Reshaping a nanobody against an Acidilobus protein

The starting design is a nanobody that lays its framework and CDR loops across helices and loops of a tRNA intron endonuclease catalytic domain-containing protein from Acidilobus. All structures and binding outcomes here are computer predictions, not measurements.

Target: MPESPSDPYEEAYSLIKEKGDWLGALNALEKRQADFVLFLVYYDLKRRGKRVRLGPRPRTLLLEDRPGKIAEVLVLSEGTIVRPLEIAEWSRLAVSDSHDPVVAVVDESGGVTYYEARTVKELT

Starting nanobody: QVQLQESGGGLVQPGGSLRLSCAASGSPVRLYIIGWYRQPPGKQREWVATITPDDIIQYADSVKGRFAISRDNAKNTVYLQMNDLKPEDTAVYYCNALRLRRVSWGQGTQVTVSS

Predicted complex (target, then binder):
């Protein structure tokens, strides 16, 4: 039996991978109240062959590049207003969970750019 | 907000060809995931082809090898070249433009394949 689609992001990914049906993927995500912007990053990482799952904090994903090497990806779109302290606090929490903090920015065309977001203590 | 207008539909004999156009205005078409869909008489709308901003192209199995999607950024237009047309291809053809969570549709163009 196929596994129950408890993960709307994997369901949407399959619609695009197998059928190219982006409208169907959007509709499936909206039906389950999932975040389409988060999905764009999920899709970008999955199509690059990465292991990706939902992260522990809102708007985050976990990317496992190798066993035990986990990045936590915070997803932001252009036009999203964030305060710098929110990024700093999120980064600290990710590090405390042994995740490498990464910010993904989704532009207006759906392109994704990735930035390392670790605290830098010494700049001399 | 992007606005879309399809054109190029018509009556054609089996084995014939048509080229549909999806002309965009108000925004560059290259920013959008563009899909072609069709609605056969009395049936639900079905997906036909997709082109993404980074030129990933996919087709439904029923049209693979006969249809070709392309984008001309200078003309702000996406095309669907339809070859070896069959009566089963008879439908109203729609394009849509998807960016993030927004979907814009064209009005549709009728394609009829009949003797």
């Amino acid at each position: 039996m196929p596994e129950s689609p408890s993960d709307p992001y994997e369901e949407a990914y399959s619609l695009i991978k197998e059928k190219g049906d982006w409208l169907g993927a959007l509709n499936a995500l909206e039906k389950r109240q999932a975040d389409f912007v988060l999905f764009l990053v999920y899709y970008d990482l999955k199509r690059r062959g990465k292991r990706v799952r939902l992260g522990p904090r809102p708007r985050t994903l976990l990317l496992e590049d190798r066993p035990g090497k986990i990045a936590e990806v915070l997803v932001l779109s252009e036009g999203t207003i964030v305060r710098p302290l929110e990024i700093a606090e999120w980064s600290r929490l990710a590090v405390s969970d042994s995740h490498d903090p990464v910010v993904a920015v989704v532009d207006e065309s759906g392109g994704v750019t990735y930035y390392e977001a670790r605290t830098v203590k010494e700049l001399t | 907000q992007v606005q879309l207008q399809e054109s190029g539909g018509g009556l054609v004999q089996p084995g014939g060809s048509l080229r549909l156009s999806c002309a965009a205005s108000g925004s560059p078409v290259r920013l959008y995931i563009i899909g072609w869909y069709r609605q056969p008489p009395g049936k639900q709308r079905e997906w036909v082809a997709t082109i993404t901003p980074d030129d990933i192209i996919q087709y439904a199995d029923s049209v693979k090898g006969r249809f070709a999607i392309s984008r001309d950024n200078a003309k702000n237009t996406v095309y669907l070249q339809m070859n070896d047309l069959k009566p089963e291809d008879t439908a109203v053809y729609y394009c849509n433009a998807l960016r993030l969570r927004r979907v814009s549709w064209g009005q549709g163009t009728q394609v009829t394949v009949s003797s």

Numbering runs sequentially along each chain, not by an antibody scheme. The nanobody's Y37, W47 and W105 cover the target stretch from K19 to L23, while T50 and Q58 hydrogen-bond to nearby target backbone. Its I33 and L98 flank target W22, and R99 forms a salt bridge with target E108. Each mutant is built on the baseline, the best design so far, and compared with it.

The first mutant combines T50N in CDR2 with R99K and L100I in CDR3, and predicted binding is reduced. No reliable pose emerges. Lysine keeps the positive charge but may not reproduce arginine's hold on target E108, and asparagine may disturb T50's hydrogen bond to the backbone of target G20.

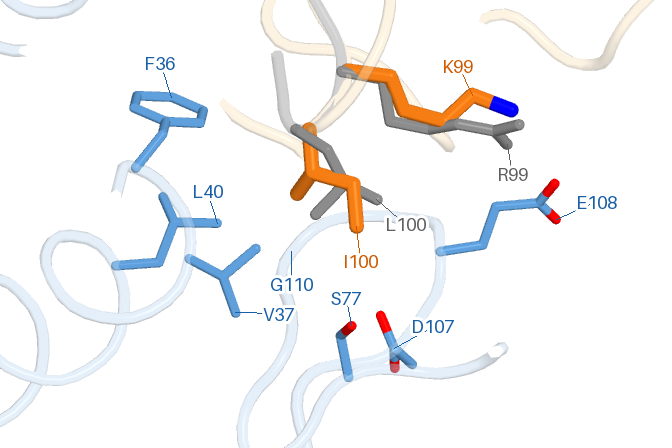
L100I and R99K near target F36 and E108, with old side chains gray, new ones orange and target residues blue. Throughout, dashed lines are the polar contacts of just the one model drawn; a bond that most other predictions lack is treated as absent in the text.

I56V in CDR2 and R101L in CDR3 are predicted to destabilize the complex. I56 only grazes target Y43, and R101 grazes target L26 and F36. With the mutant's placement uncertain, these light contacts don't explain the loss.

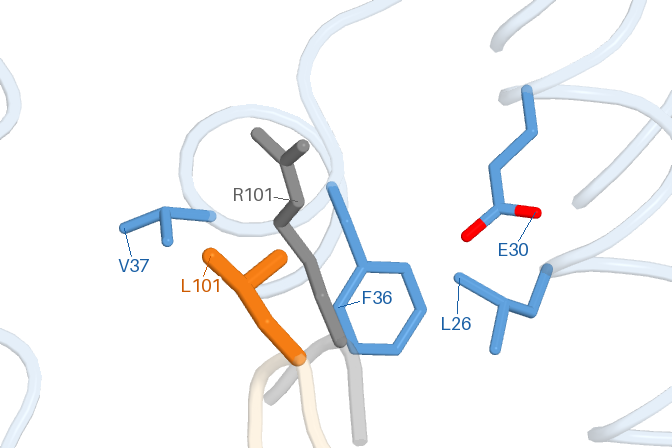
R101L beside target L26, E30 and F36.

With L98T, R101K and V103F, all in CDR3, predicted binding is sharply reduced and the pose is unresolved. L98 had rested against target W22, L26 and F36, a hydrophobic patch that the smaller, polar threonine probably covers poorly. Phenylalanine may also crowd V103's spot on target L23.

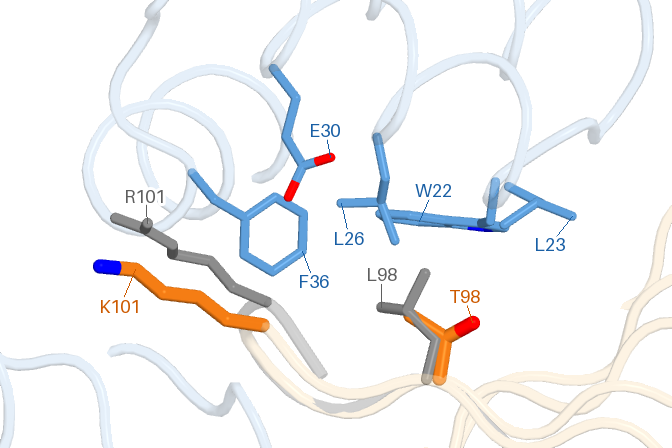
L98T and R101K with target W22, L26 and F36.

D54E in CDR2, together with L98N and R99F, is predicted to destabilize the complex strongly. There is no dependable structure to inspect, but the chemistry looks mismatched: a polar amide replaces leucine at the hydrophobic patch, and an uncharged ring replaces the partner of target E108.

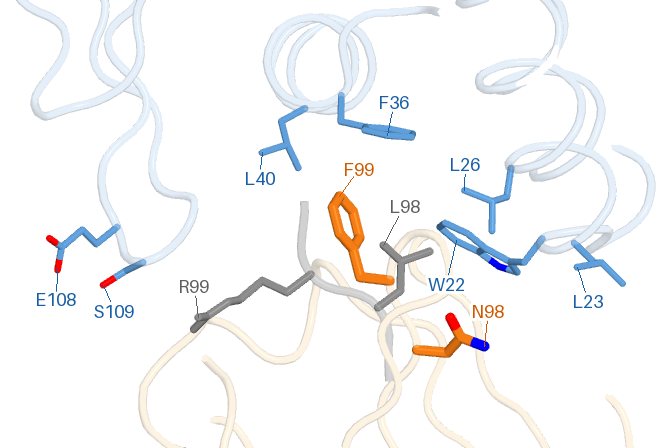
L98N and R99F near target W22, F36 and E108.

Two CDR1 replacements, L31T and I34M, improve predicted binding. Position 31 brushes target S109 before and after, position 34 has no lasting target contact, and L98 loses its packing against target L26. The contacts don't account for the gain. This mutant becomes the baseline.

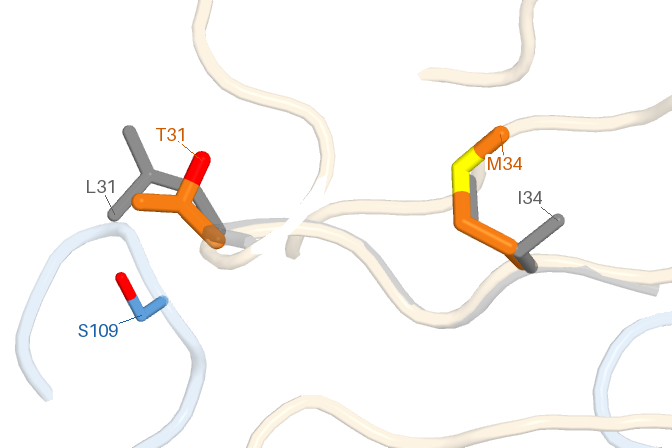
L31T and I34M with target S109.

Pairing R99Y with L100W in CDR3 greatly reduces predicted binding. Tyrosine keeps the packing against target E108 and S109 and adds a backbone hydrogen bond, while tryptophan trades target E108 for V37, L40, S77 and V106. However, the nanobody's R101 loses a salt bridge to target D35, and position 99 loses its charge. Those costs may outweigh the added packing.

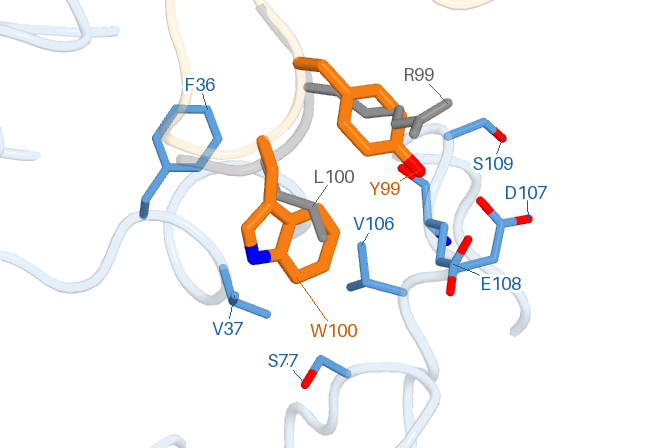
L100W and R99Y among target V37, S77, V106 and E108.

I56A in CDR2 with L98Y and R99N in CDR3 leaves predicted binding much reduced. The nanobody finds no convincing position. Tyrosine may be too bulky for leucine's place against target W22, and asparagine is shorter than the arginine that reached target E108 and S109.

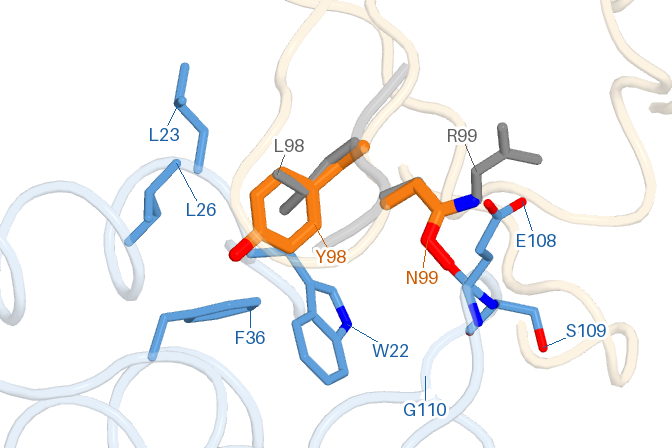
L98Y and R99N near target W22, E108 and S109.

I56T in CDR2, with L100Y and R102D in CDR3, is predicted to stabilize the complex. Where leucine leaned only on target E108, Y100 also meets target V37 and S77 and hydrogen-bonds to the backbone of V106 and D107. Its ring and hydroxyl seem suited to a site that mixes hydrophobic side chains with exposed backbone. The nanobody's L98 regains target L26 and F36, and P53 settles against target S109, though Q58, R99 and R101 give up some contacts. T56 and D102 make little or no contact, so tyrosine is the likeliest contributor, but it is not tested alone. All three enter the baseline.

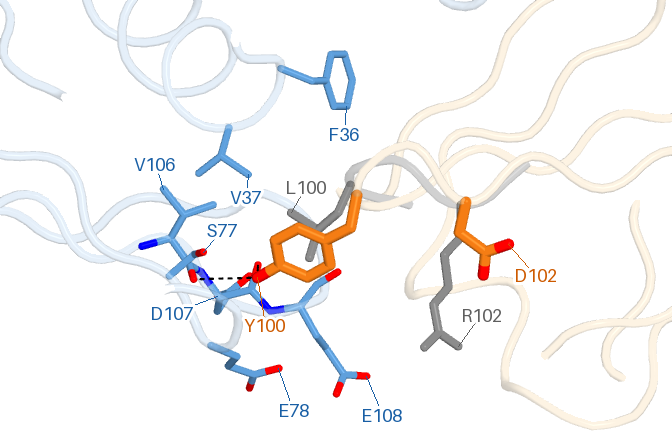
L100Y and R102D with target V37, S77, V106 and D107.

When T31N in CDR1 accompanies R99Y, predicted binding is steeply reduced. T31 lies against target S109 in this baseline, and asparagine lets that contact go. Tyrosine reaches target S109 but cannot keep the salt bridge to E108. The bridge from the nanobody's D54 to target R47 disappears too, suggesting that charge pairing matters here.

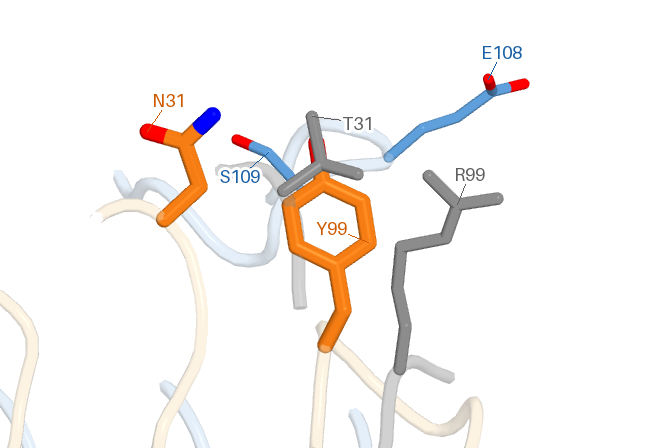
R99Y and T31N beside target E108 and S109.

P53Y in CDR2, plus Y100N and V103D in CDR3, is predicted to destabilize the complex severely. Y53 extends from target S109 to G110 and G111, but N100 loses the tyrosine's packing and hydrogen bonds and merely skims target F36. D103 still meets target L23, placing a charge against a hydrophobic side chain. Either CDR3 replacement could be costly.

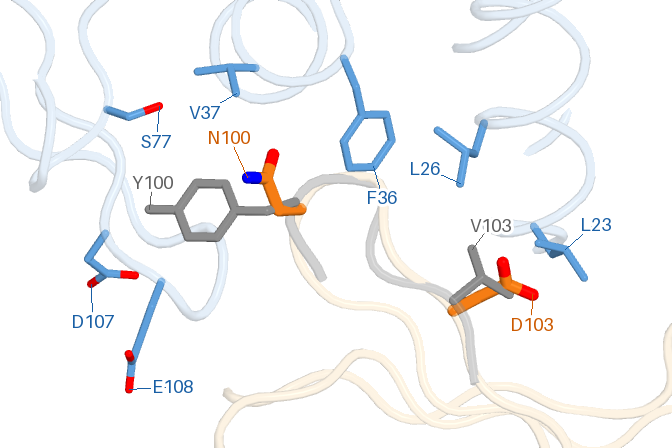
Y100N and V103D with target L23, F36 and V37.

R30H and T31N in CDR1, with T52F in CDR2, reduce predicted binding by a wide margin. No trustworthy pose results. Disturbing T31's contact with target S109 or crowding target W22 with phenylalanine are possible causes.

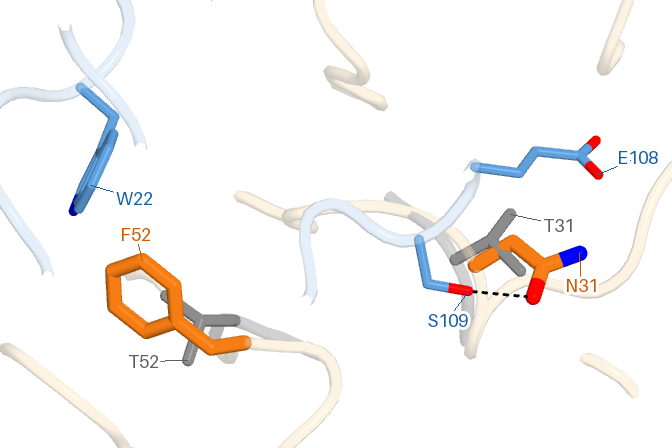
T31N and T52F near target W22 and S109.

With I33F in CDR1 and Y100K in CDR3, predicted binding is essentially unchanged. Lysine exchanges the tyrosine's contacts for a hydrogen bond to the backbone of target E78, and W47 loses its bond to target G20. Meanwhile F33 keeps target W22 and adds L40, and the nanobody's T52 closes onto W22. Gains and losses may cancel, and the baseline stays.

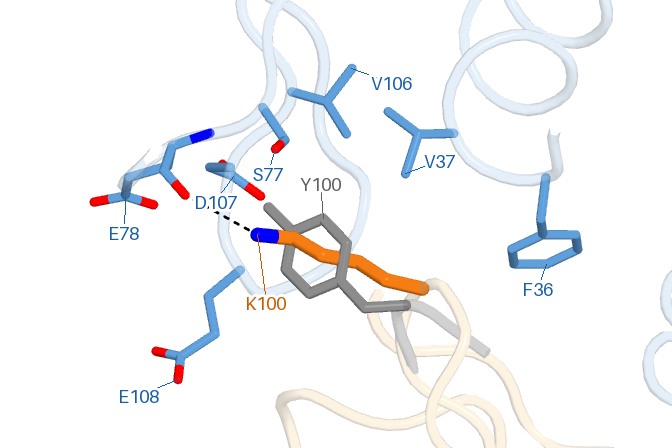
Y100K among target V37, S77, E78 and V106.

T52I in CDR2 and R101I in CDR3 give improved predicted binding. Threonine hardly reached target W22, whereas isoleucine, also branched but wholly hydrophobic, packs against it. I101 gives up a salt bridge with target E30 and makes no steady contact. The new packing is a plausible explanation, though the two effects can't be separated. Both replacements are carried forward.

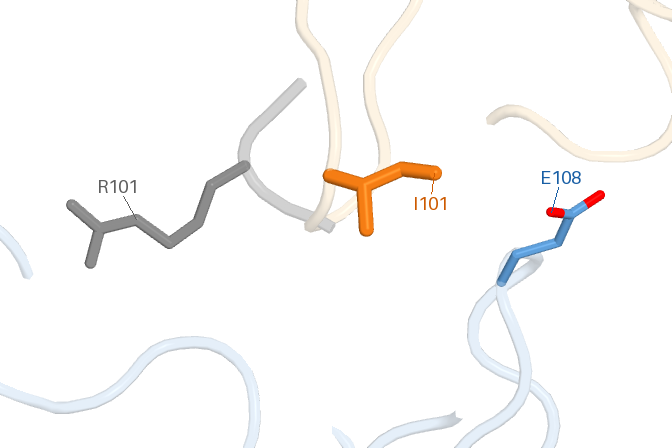
R101I with target E108, the old binder laid onto the new pose.

The CDR2 replacements I52Q and D54Y are predicted to destabilize the complex. Glutamine stays against target W22 and adds a hydrogen bond to target Y43. Y54, however, abandons the salt bridge with target R47 for glancing contacts with target D107, S109 and G111, which may be the larger effect.

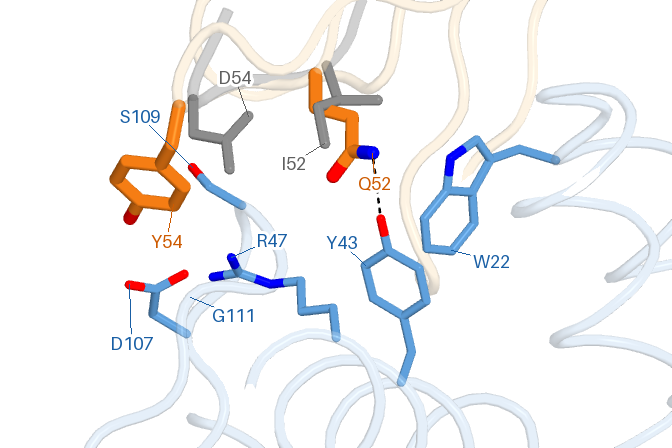
I52Q and D54Y near target W22, Y43 and R47.

I33D, P53V and V103T, one in each CDR, heavily reduce predicted binding. The pose becomes uncertain. The clearest suspect is a charged aspartate where I33 lay against target W22, although valine may also upset proline's fit against target S109.

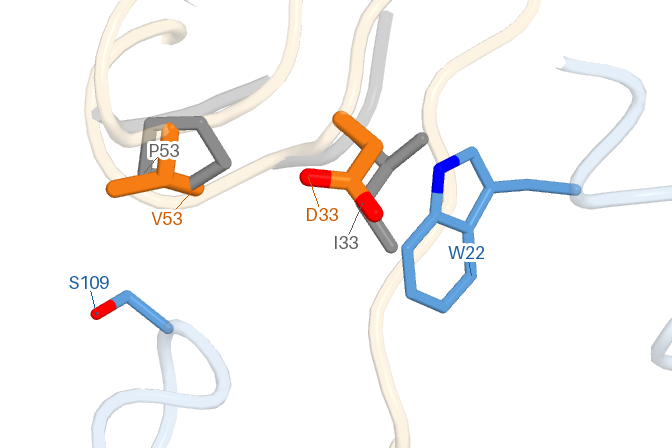
I33D and P53V with target W22 and S109, the mutant laid onto the earlier design's pose.

For D54L in CDR2 with N96A and L98P in CDR3, the prediction is a large destabilization, with no well-defined pose. L54 cannot form a salt bridge with target R47. Proline probably gives up L98's packing against target L23, L26 and F36, and may distort the loop.

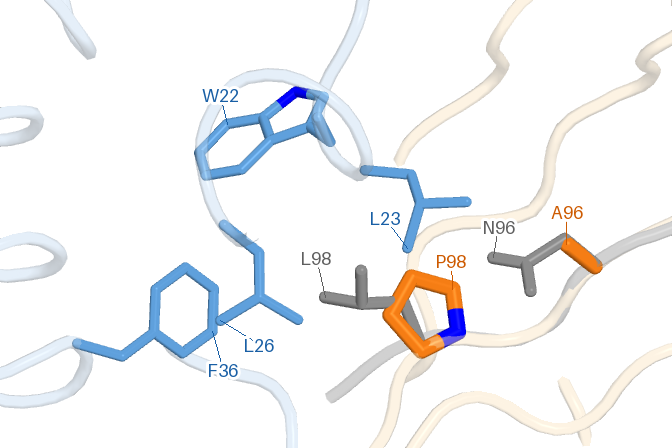
L98P and N96A with target L23, L26 and F36, the mutant laid onto the earlier design's pose.

R99N and Y100W in CDR3 reduce predicted binding. Asparagine loses the salt bridge to target E108. Tryptophan still covers target F36, V37, L40 and S77, but drops the packing along V106 to E108 and hydrogen-bonds to the backbone of D107 instead of E78 and V106. Either replacement could be responsible.

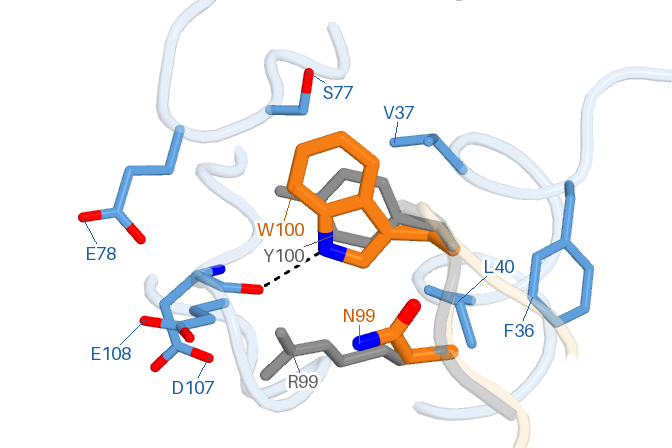
Y100W and R99N among target F36, V37, D107 and E108.

The best design overall carries L31T, I34M, T52I, I56T, L100Y, R101I and R102D. Its predicted binding is greatly improved over the start, and its interface is modelled with moderate confidence.

Final nanobody: QVQLQESGGGLVQPGGSLRLSCAASGSPVRTYIMGWYRQPPGKQREWVATIIPDDTIQYADSVKGRFAISRDNAKNTVYLQMNDLKPEDTAVYYCNALRYIDVSWGQGTQVTVSS

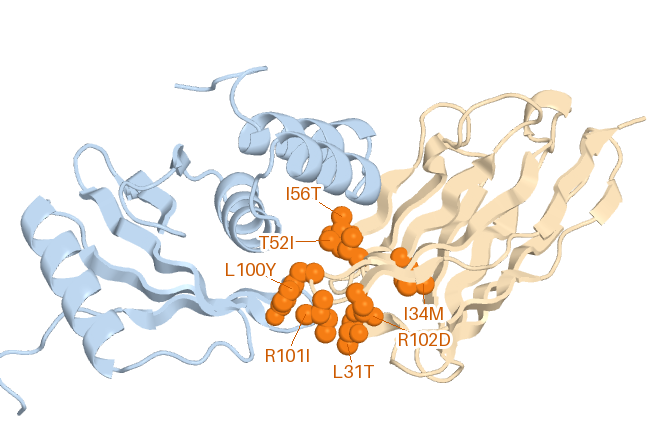
The final complex, target pale blue and binder pale orange, with side chains that differ from the start as orange spheres.

What does this target want? Every mutant combines replacements, so preferences at single positions are inferences. The predictions favor medium-sized hydrophobic side chains around target W22, L23, L26 and F36, supplied by the nanobody's I33, I52 and L98. At position 100 they favor tyrosine, which packs against target F36, V37 and L40 while hydrogen-bonding to backbone, although lysine holds level when paired with I33F. They also favor complementary charges, with D54 facing target R47 and R99 facing target E108. The nanobody's Y37, W47, T50, Q58 and W105 hold the target's I16 to L23 region in both the starting and final designs, though only T50 is ever varied.

The predictions argue against placing acidic residues against target W22 or L23 and against removing either salt bridge. They are most consistent about the nanobody's L98 and R99: every mutant that replaces either has reduced predicted binding.